# Designing a minibinder against a bacterial CBS domain-containing protein

Target sequence: MKVGKILENKTSVVFSVHIDAIVNDALQNMDEKNIGALMVIDSQENIQGIVSERDIMRNCYRNQANVKGLAIRDVMTPRAKLLVARAEDDINNLMGAMTQNHIRHIPVVNEQDKVVGMVSIGDIIKAMLKDKDYQIRHLKDYIESKYPL

Starting binder sequence: RALRSSARVRAEVRSRNGDALYPVEVDVRRSSRGWRLRARVTYTRNGFSFSGQATPFLPDVSSRSSIVRAVARLLRLLGVDLDEDDVDALLRRQ

Co-folded model of the target and the binder:
């Protein structure tokens, strides 16, 4: 089963912020939308990273200056460290990568590297269970047709 | 008129309080399994843009009214509170 199938069966809401915005603006957006993370994009909507409440909290104790005035680029998880998925990715392979890296949510990007959705580990587990049930039924049908009682 | 194959609309929509206009993009596309929906809202804060988008919802072949209702729900998730008549009017701006 492919990641694209998961996206067709769910509604994902993805919020984004420009990389040159400041932390206070990100905090307002998180509070108003009741979300804990934003995708960080440039003016061409290319993914630059992700910024989370945790990223901001980590910077609070490191900075004696107003953390709210810092640029998002200075506190975010940069694109180079960001694991992304594509619609063509196999869910079994993605599950392995996510569990190994302790990732619970992963952005899905298109061929232009634009965000088109978000997939959780729970979404993948549900899809894997459905796929295993399908494989089990096919094996049972083959065995029963080949070795009738 | 009824949506027959697809609609893509870009418009400015007033906030619930009437104090702001938000650029909105709505894309409704027919597929073999039903309809794909995409909504995107953009607003500006301190000279920089912020946006939200919701991924496609794929209903079975359905009436215009059910598509309008689904779009209204997507926009509400993005912070734009339009009733179904306003969404219907928005989708007529092809």
């Amino acid at each position: 089963m492919k990641v694209g199938k998961i996206l067709e069966n769910k509604t994902s809401v993805v919020f984004s912020v420009h990389i040159d915005a400041i932390v206070n603006d990100a905090l307002q957006n998180m509070d108003e939308k009741n979300i804990g993370a934003l995708m960080v994009i440039d003016s061409q909507e290319n993914i630059q990273g992700i910024v989370s409440e945790r990223d901001i909290m980590r910077n609070c104790y490191r900075n004696q200056a107003n953390v709210k005035g810092l640029a998002i680029r200075d506190v975010m998880t940069p694109r180079a460290k960001l694991l992304v998925a594509r619609a063509e990715d196999d869910i079994n392979n993605l599950m392995g990568a996510m569990t190994q890296n302790h990732i619970r949510h992963i952005p899905v990007v298109n061929e232009q590297d634009k965000v088109v959705g978000m997939v959780s580990i729970g979404d993948i587990i549900k899809a894997m269970l459905k796929d295993k049930d399908y494989q089990i039924r096919h094996l049972k049908d083959y065995i029963e047709s080949k070795y009738p009682l | 008129r009824a949506l027959r194959s697809s609609a893509r609309v870009r418009a400015e929509v007033r906030s619930r309080n009437g104090d702001a206009l938000y650029p909105v993009e709505v894309d409704v596309r027919r597929s073999s399994r039903g309809w794909r929906l995409r909504a995107r809202v953009t607003y500006t804060r301190n000279g920089f843009s912020f946006s939200g988008q919701a991924t496609p919802f794929l209903p079975d072949v359905s009436s215009r009214s059910s598509i309008v209702r689904a779009v209204a729900r997507l926009l509400r998730l993005l912070g734009v509170d339009l009733d179904e008549d306003d969404v219907d009017a928005l989708l007529r701006r092809q």

All structures and binding changes described here are computational predictions, not experimental observations.

## Round 1: Phe50 to Asn and Ala54 to Ile

Replacing binder Phe50 with Asn and Ala54 with Ile was predicted to be deleterious. Both sat on the binder's fourth strand, where Phe50 had packed against target Val17, Ala21, Asp25 and Asn29, and Ala54 against target Val13. The variant could not be placed reliably. Small, polar Asn may have left a gap, or branched Ile may have crowded the interface.

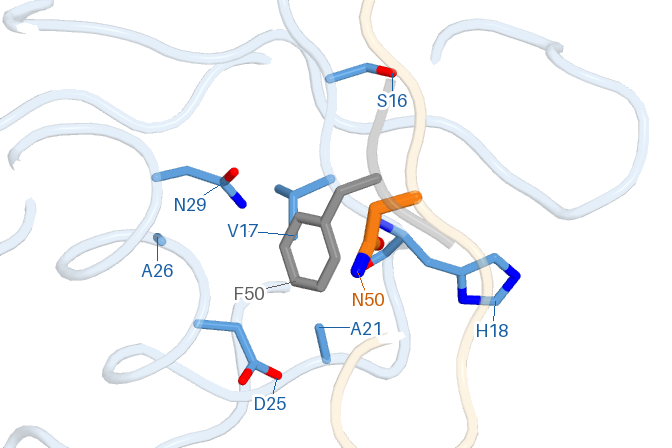
Phe50 to Asn near target Val17, Ala21, Asp25 and Asn29, with the old side chain gray, the new one orange and target residues blue. Here and below, any dashes link polar atoms that lie close in one sampled model; the description keeps to bonds found in a majority of the models.

## Round 2: Gln53 to Pro

With binder Gln53 changed to Pro, predicted binding was greatly reduced. Gln53 had paired backbone to backbone with target Val14 and hydrogen-bonded to the backbone of target Val115. No dependable arrangement emerged for the variant. Proline lacks a backbone NH and fits poorly in strands, so it probably disrupted the pairing.

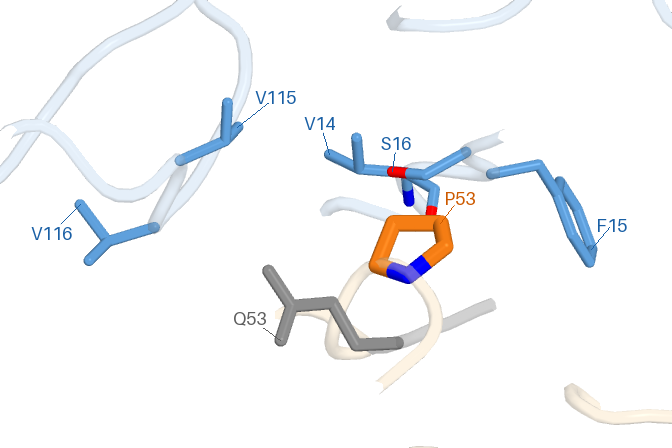
Gln53 to Pro, laid onto the earlier design's pose, beside target Val14 and Val115.

## Round 3: Arg33 to Glu and Leu58 to His

Changing binder Arg33 to Glu and Leu58 to His was predicted to be neutral. Arg33, in a loop, had formed a salt bridge with target Glu8 while lying near the like-charged target Lys5. Glu33 gave up both and faced repulsion from Glu8 instead. His58 grazed Glu8, where Leu had made no lasting contact, and binder Arg45 gained a hydrogen bond to target Asn29. These changes may have cancelled, and the starting design was retained.

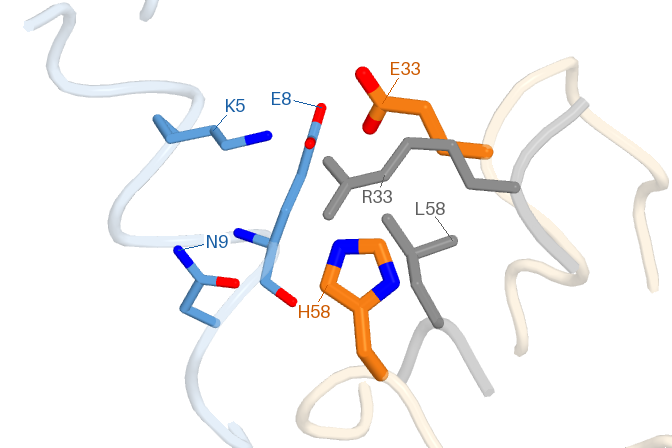
Arg33 to Glu and Leu58 to His near target Lys5, Glu8 and Asn9.

## Round 4: Ala54 to Gln and Leu58 to Asp

The variant with binder Ala54 changed to Gln and Leu58 to Asp ranked lower, and its position on the target was uncertain. Gln put a long polar group where a methyl had met hydrophobic target Val13. Leu58 had no steady target contact to lose, but Asp is a poor strand former. Either replacement could have been responsible.

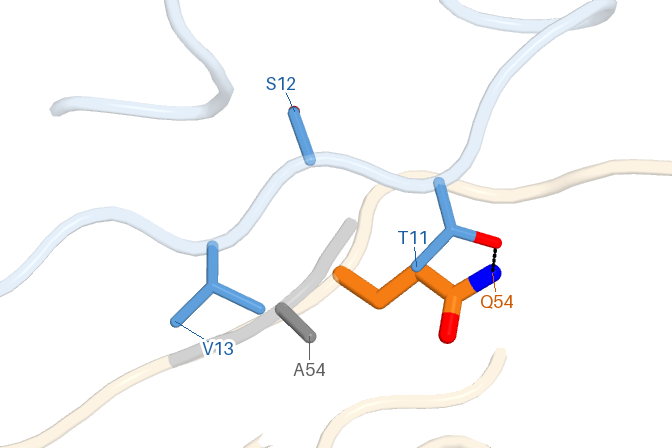
Ala54 to Gln beside target Thr11, Ser12 and Val13.

## Round 5: Phe48 to Leu and Leu78 to Phe

With binder Phe48 changed to Leu and Leu78 to Phe, the design was predicted to bind more weakly. Phe48, on the fourth strand, had rested on target Asp20 and Ala21. Leu78, on the helix, had packed against target Phe15 and made a backbone hydrogen bond to target Lys33. Both replacements stayed hydrophobic but altered shape, and without a trustworthy model of the complex the cause remained open.

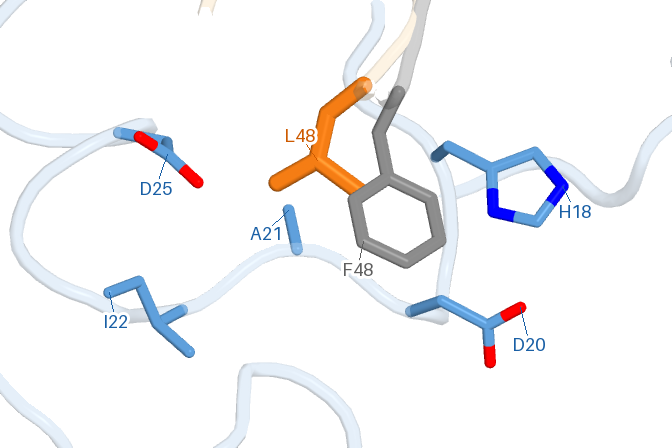
Phe48 to Leu near target Asp20, Ala21, Ile22 and Asp25.

## Round 6: Gln53 to Val and Ala54 to Tyr

Replacing binder Gln53 with Val and Ala54 with Tyr was predicted to be strongly deleterious. The variant had no well-defined docking position. Val suits strands but cannot supply a side-chain hydrogen bond to target Val115, and Tyr may have been too large beside target Val13. Like the earlier changes at these positions, the pair was discarded.

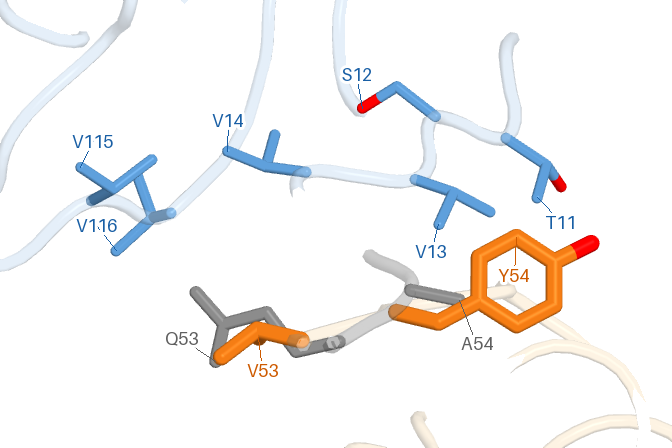
Gln53 to Val and Ala54 to Tyr near target Val13, Val14 and Val115.

## Round 7: Tyr43 to Trp and Arg45 to Phe

When binder Tyr43 became Trp and Arg45 became Phe, predicted binding was improved. On the third strand, Trp43 kept the hydrogen bond to target Asn29 and added packing against target Phe15 and Lys33. Phe45 still lay against target Asp25 and Gln28 but lost the salt bridge to target Glu32. Binder Phe50 also gained contact with target Ala26. The added packing plausibly outweighed the lost charge pair, and this became the best design so far.

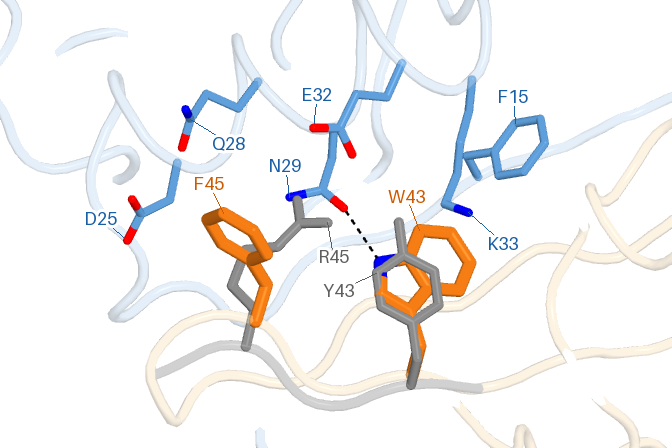
Tyr43 to Trp and Arg45 to Phe among target Phe15, Asp25, Gln28, Asn29, Glu32 and Lys33.

## Round 8: Ala20 to Arg and Thr55 to Val

Changing binder Ala20 to Arg and Thr55 to Val left predicted binding essentially unchanged. Loop residue 20, previously without steady target contact, now formed a salt bridge with target Glu32, perhaps offset by repulsion from target Lys33. Val55 preserved the backbone pairing with target Ser12. The pair was not adopted.

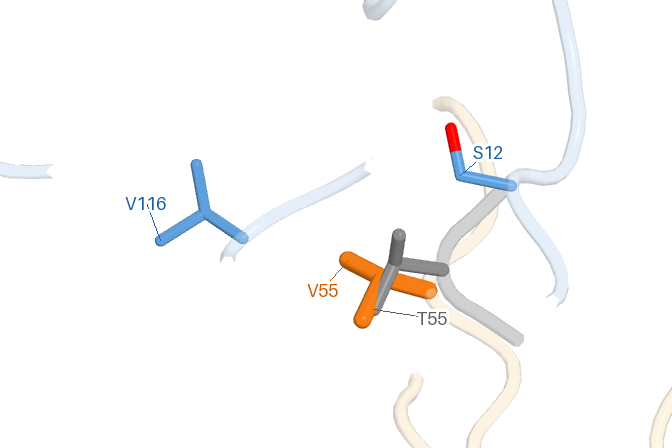
Thr55 to Val beside target Ser12 and Val116.

## Round 9: Arg40 to Phe and Pro56 to Ser

The design with binder Arg40 changed to Phe and Pro56 to Ser ranked higher. On the third strand, Phe40 only brushed target Glu45, with which Arg had formed a salt bridge. Ser56 packed against target Thr11, as Pro had. These contacts did not explain the gain, though removing proline may have eased the fourth strand's geometry. Both replacements were carried forward.

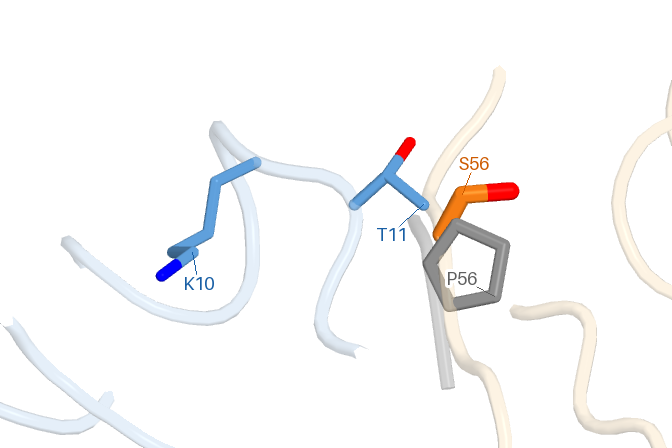
Pro56 to Ser beside target Lys10 and Thr11.

## Round 10: Phe48 to Ile and Leu74 to Phe

For binder Phe48 to Ile with Leu74 to Phe, the predicted effect was negative. Ile48 kept the packing against target Asp20 and Ala21, while helix residue 74 went from skimming target Thr11 to packing against it. The contacts offered no clear reason for the decline, and the pair was dropped.

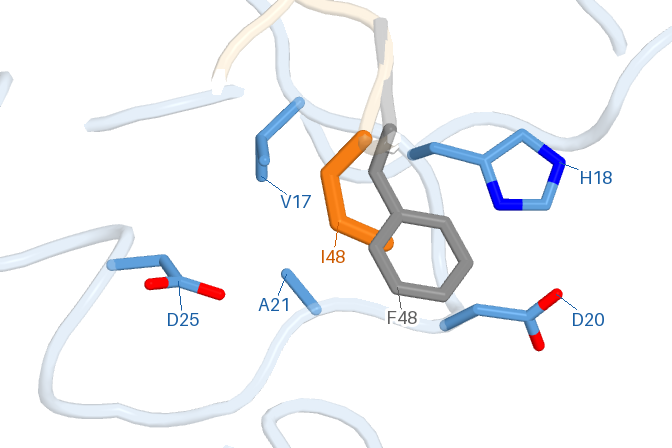
Phe48 to Ile near target Asp20, Ala21 and Asp25.

## Round 11: Phe45 to Arg and Thr55 to Val

Returning binder Phe45 to Arg while changing Thr55 to Val was predicted to be beneficial. Arg45 packed against target Asp25 and Gln28 and restored the salt bridge to target Glu32. Val55 kept its pairing with target Ser12, and binder Phe57 gained contact with target Leu7. Arginine's charge seemed well suited to this acidic patch, although its contribution was not isolated. Both replacements entered the best design so far.

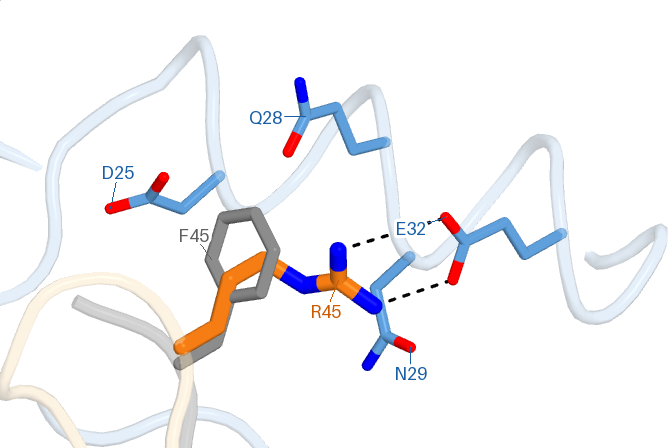
Phe45 to Arg near target Asp25, Gln28, Asn29 and Glu32.

## Round 12: Gly52 to Ala

With binder Gly52 replaced by Ala, the design was predicted to bind more weakly. Glycine, in the fourth strand, had lightly touched target Val14 and Phe15. The new methyl packed against Phe15, but binder Leu78 lost its contact with that ring. Glycine probably left room for Phe15 to meet the binder's helix, and it was retained.

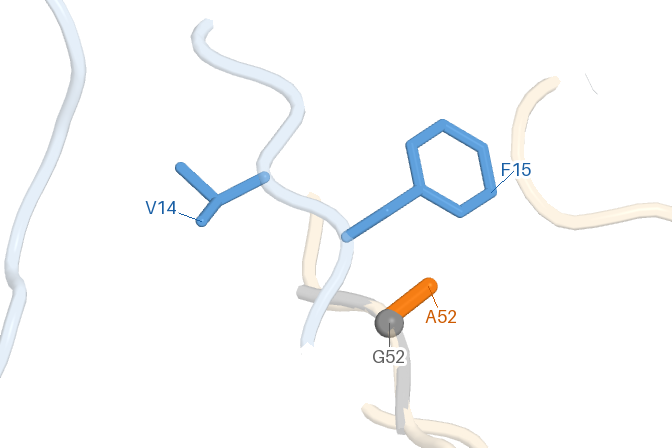
Gly52 to Ala beside target Val14 and Phe15.

## Round 13: Trp43 to Tyr and Arg73 to Lys

The variant with binder Trp43 changed to Tyr and Arg73 to Lys ranked about level with the best design so far. Tyr43 hydrogen-bonded to target Asn29 but lacked the packing against target Phe15 and Lys33. On the helix, Lys73 lost the hydrogen bond Arg had made to target Thr11. Neither replacement was kept, but the result suggested that Trp43 was not essential.

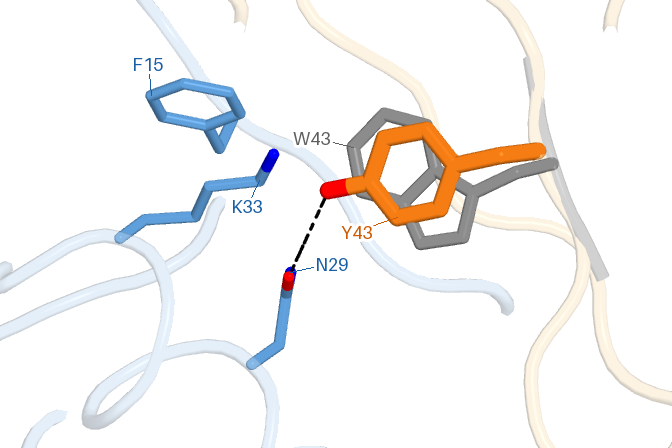
Trp43 to Tyr near target Phe15, Asn29 and Lys33.

## Round 14: Phe57 to Leu and Leu78 to Phe

Changing binder Phe57 to Leu and Leu78 to Phe sharply reduced predicted binding. Leu57 kept contact with target Glu8 but lost target Leu7, while Phe78 reached target Val13 as well as Phe15. Binder Ser56 and Arg73 both came away from target Thr11, although binder Arg16 gained contacts with target Asp31 and Glu32, and binder Ala54 with Val13. This rearrangement suggested a shifted fit, which either replacement could have caused. Both were discarded.

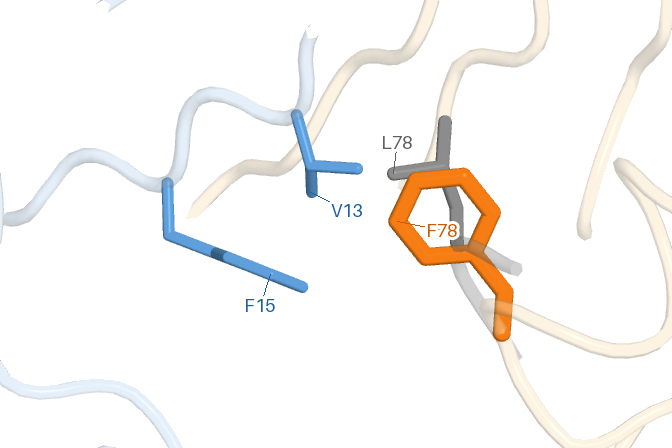
Leu78 to Phe beside target Val13 and Phe15.

## Round 15: Phe48 to Ser

For binder Phe48 to Ser, the predicted effect was positive. Phe had packed against target Asp20 and Ala21, whereas Ser packed against Ala21 and Asp25 and hydrogen-bonded to Asp25 and the backbone of target Ile22. A small hydroxyl apparently satisfied polar groups that Phe, Leu and Ile side chains could not. This became the best design so far.

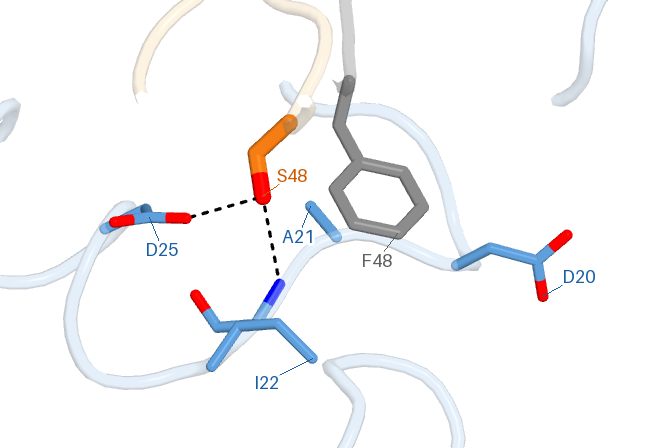
Phe48 to Ser among target Asp20, Ala21, Ile22 and Asp25.

## Round 16: Ala20 to Arg and Phe57 to His

Replacing binder Ala20 with Arg and Phe57 with His was predicted to be neutral. Arg20 found no steady partner. His57 still packed against target Glu8 and exchanged packing on target Leu7 for a hydrogen bond to its backbone, possibly an even trade. Binder Arg45 lost a hydrogen bond to target Gln28. The pair was not adopted.

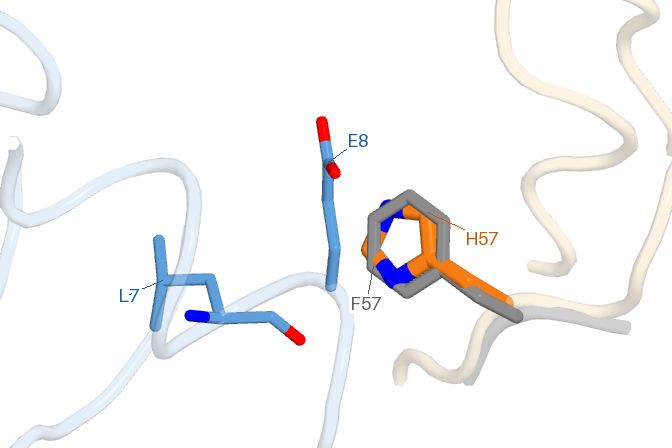
Phe57 to His beside target Leu7 and Glu8.

## The final design

The best design overall came from round 15 and ranked far higher than the start, with a confidently predicted interface. It carried Arg40 to Phe, Tyr43 to Trp, Phe48 to Ser, Thr55 to Val and Pro56 to Ser.

Final binder sequence: RALRSSARVRAEVRSRNGDALYPVEVDVRRSSRGWRLRAFVTWTRNGSSFSGQAVSFLPDVSSRSSIVRAVARLLRLLGVDLDEDDVDALLRRQ

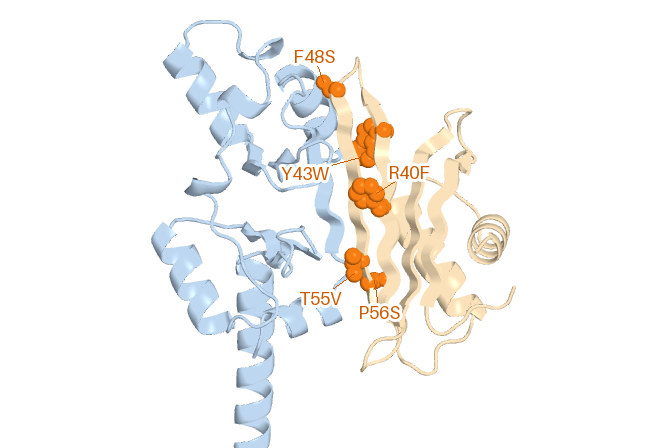
The final complex, with the target pale blue, the binder pale orange and side chains that differ from the start as orange spheres.

## What this target wants from a binder

The predictions favored a strand in which binder residues 49, 51, 53 and 55 paired with the backbone of target His18, Ser16, Val14 and Ser12. Along it, they favored Gly52 to leave room for target Phe15, Gln53 to reach target Val115, and a small, polar Ser48 beside target Ile22 and Asp25.

Around that strand, the favored binder had Phe50 against target Val17 and Ala26, Leu77 and Leu78 against target Val13 and Phe15, and Arg45 paired with target Glu32. Aromatic Trp or Tyr served at binder position 43, and Phe or His at 57, near target Leu7 and Glu8.

The clearest things to avoid in the binder were proline at 53 and even a methyl at 52. Larger residues at 54, Phe at 78, Asn at 50 and Leu at 57 also appeared only in lower-ranking designs, though always alongside another replacement, so those cautions were less certain.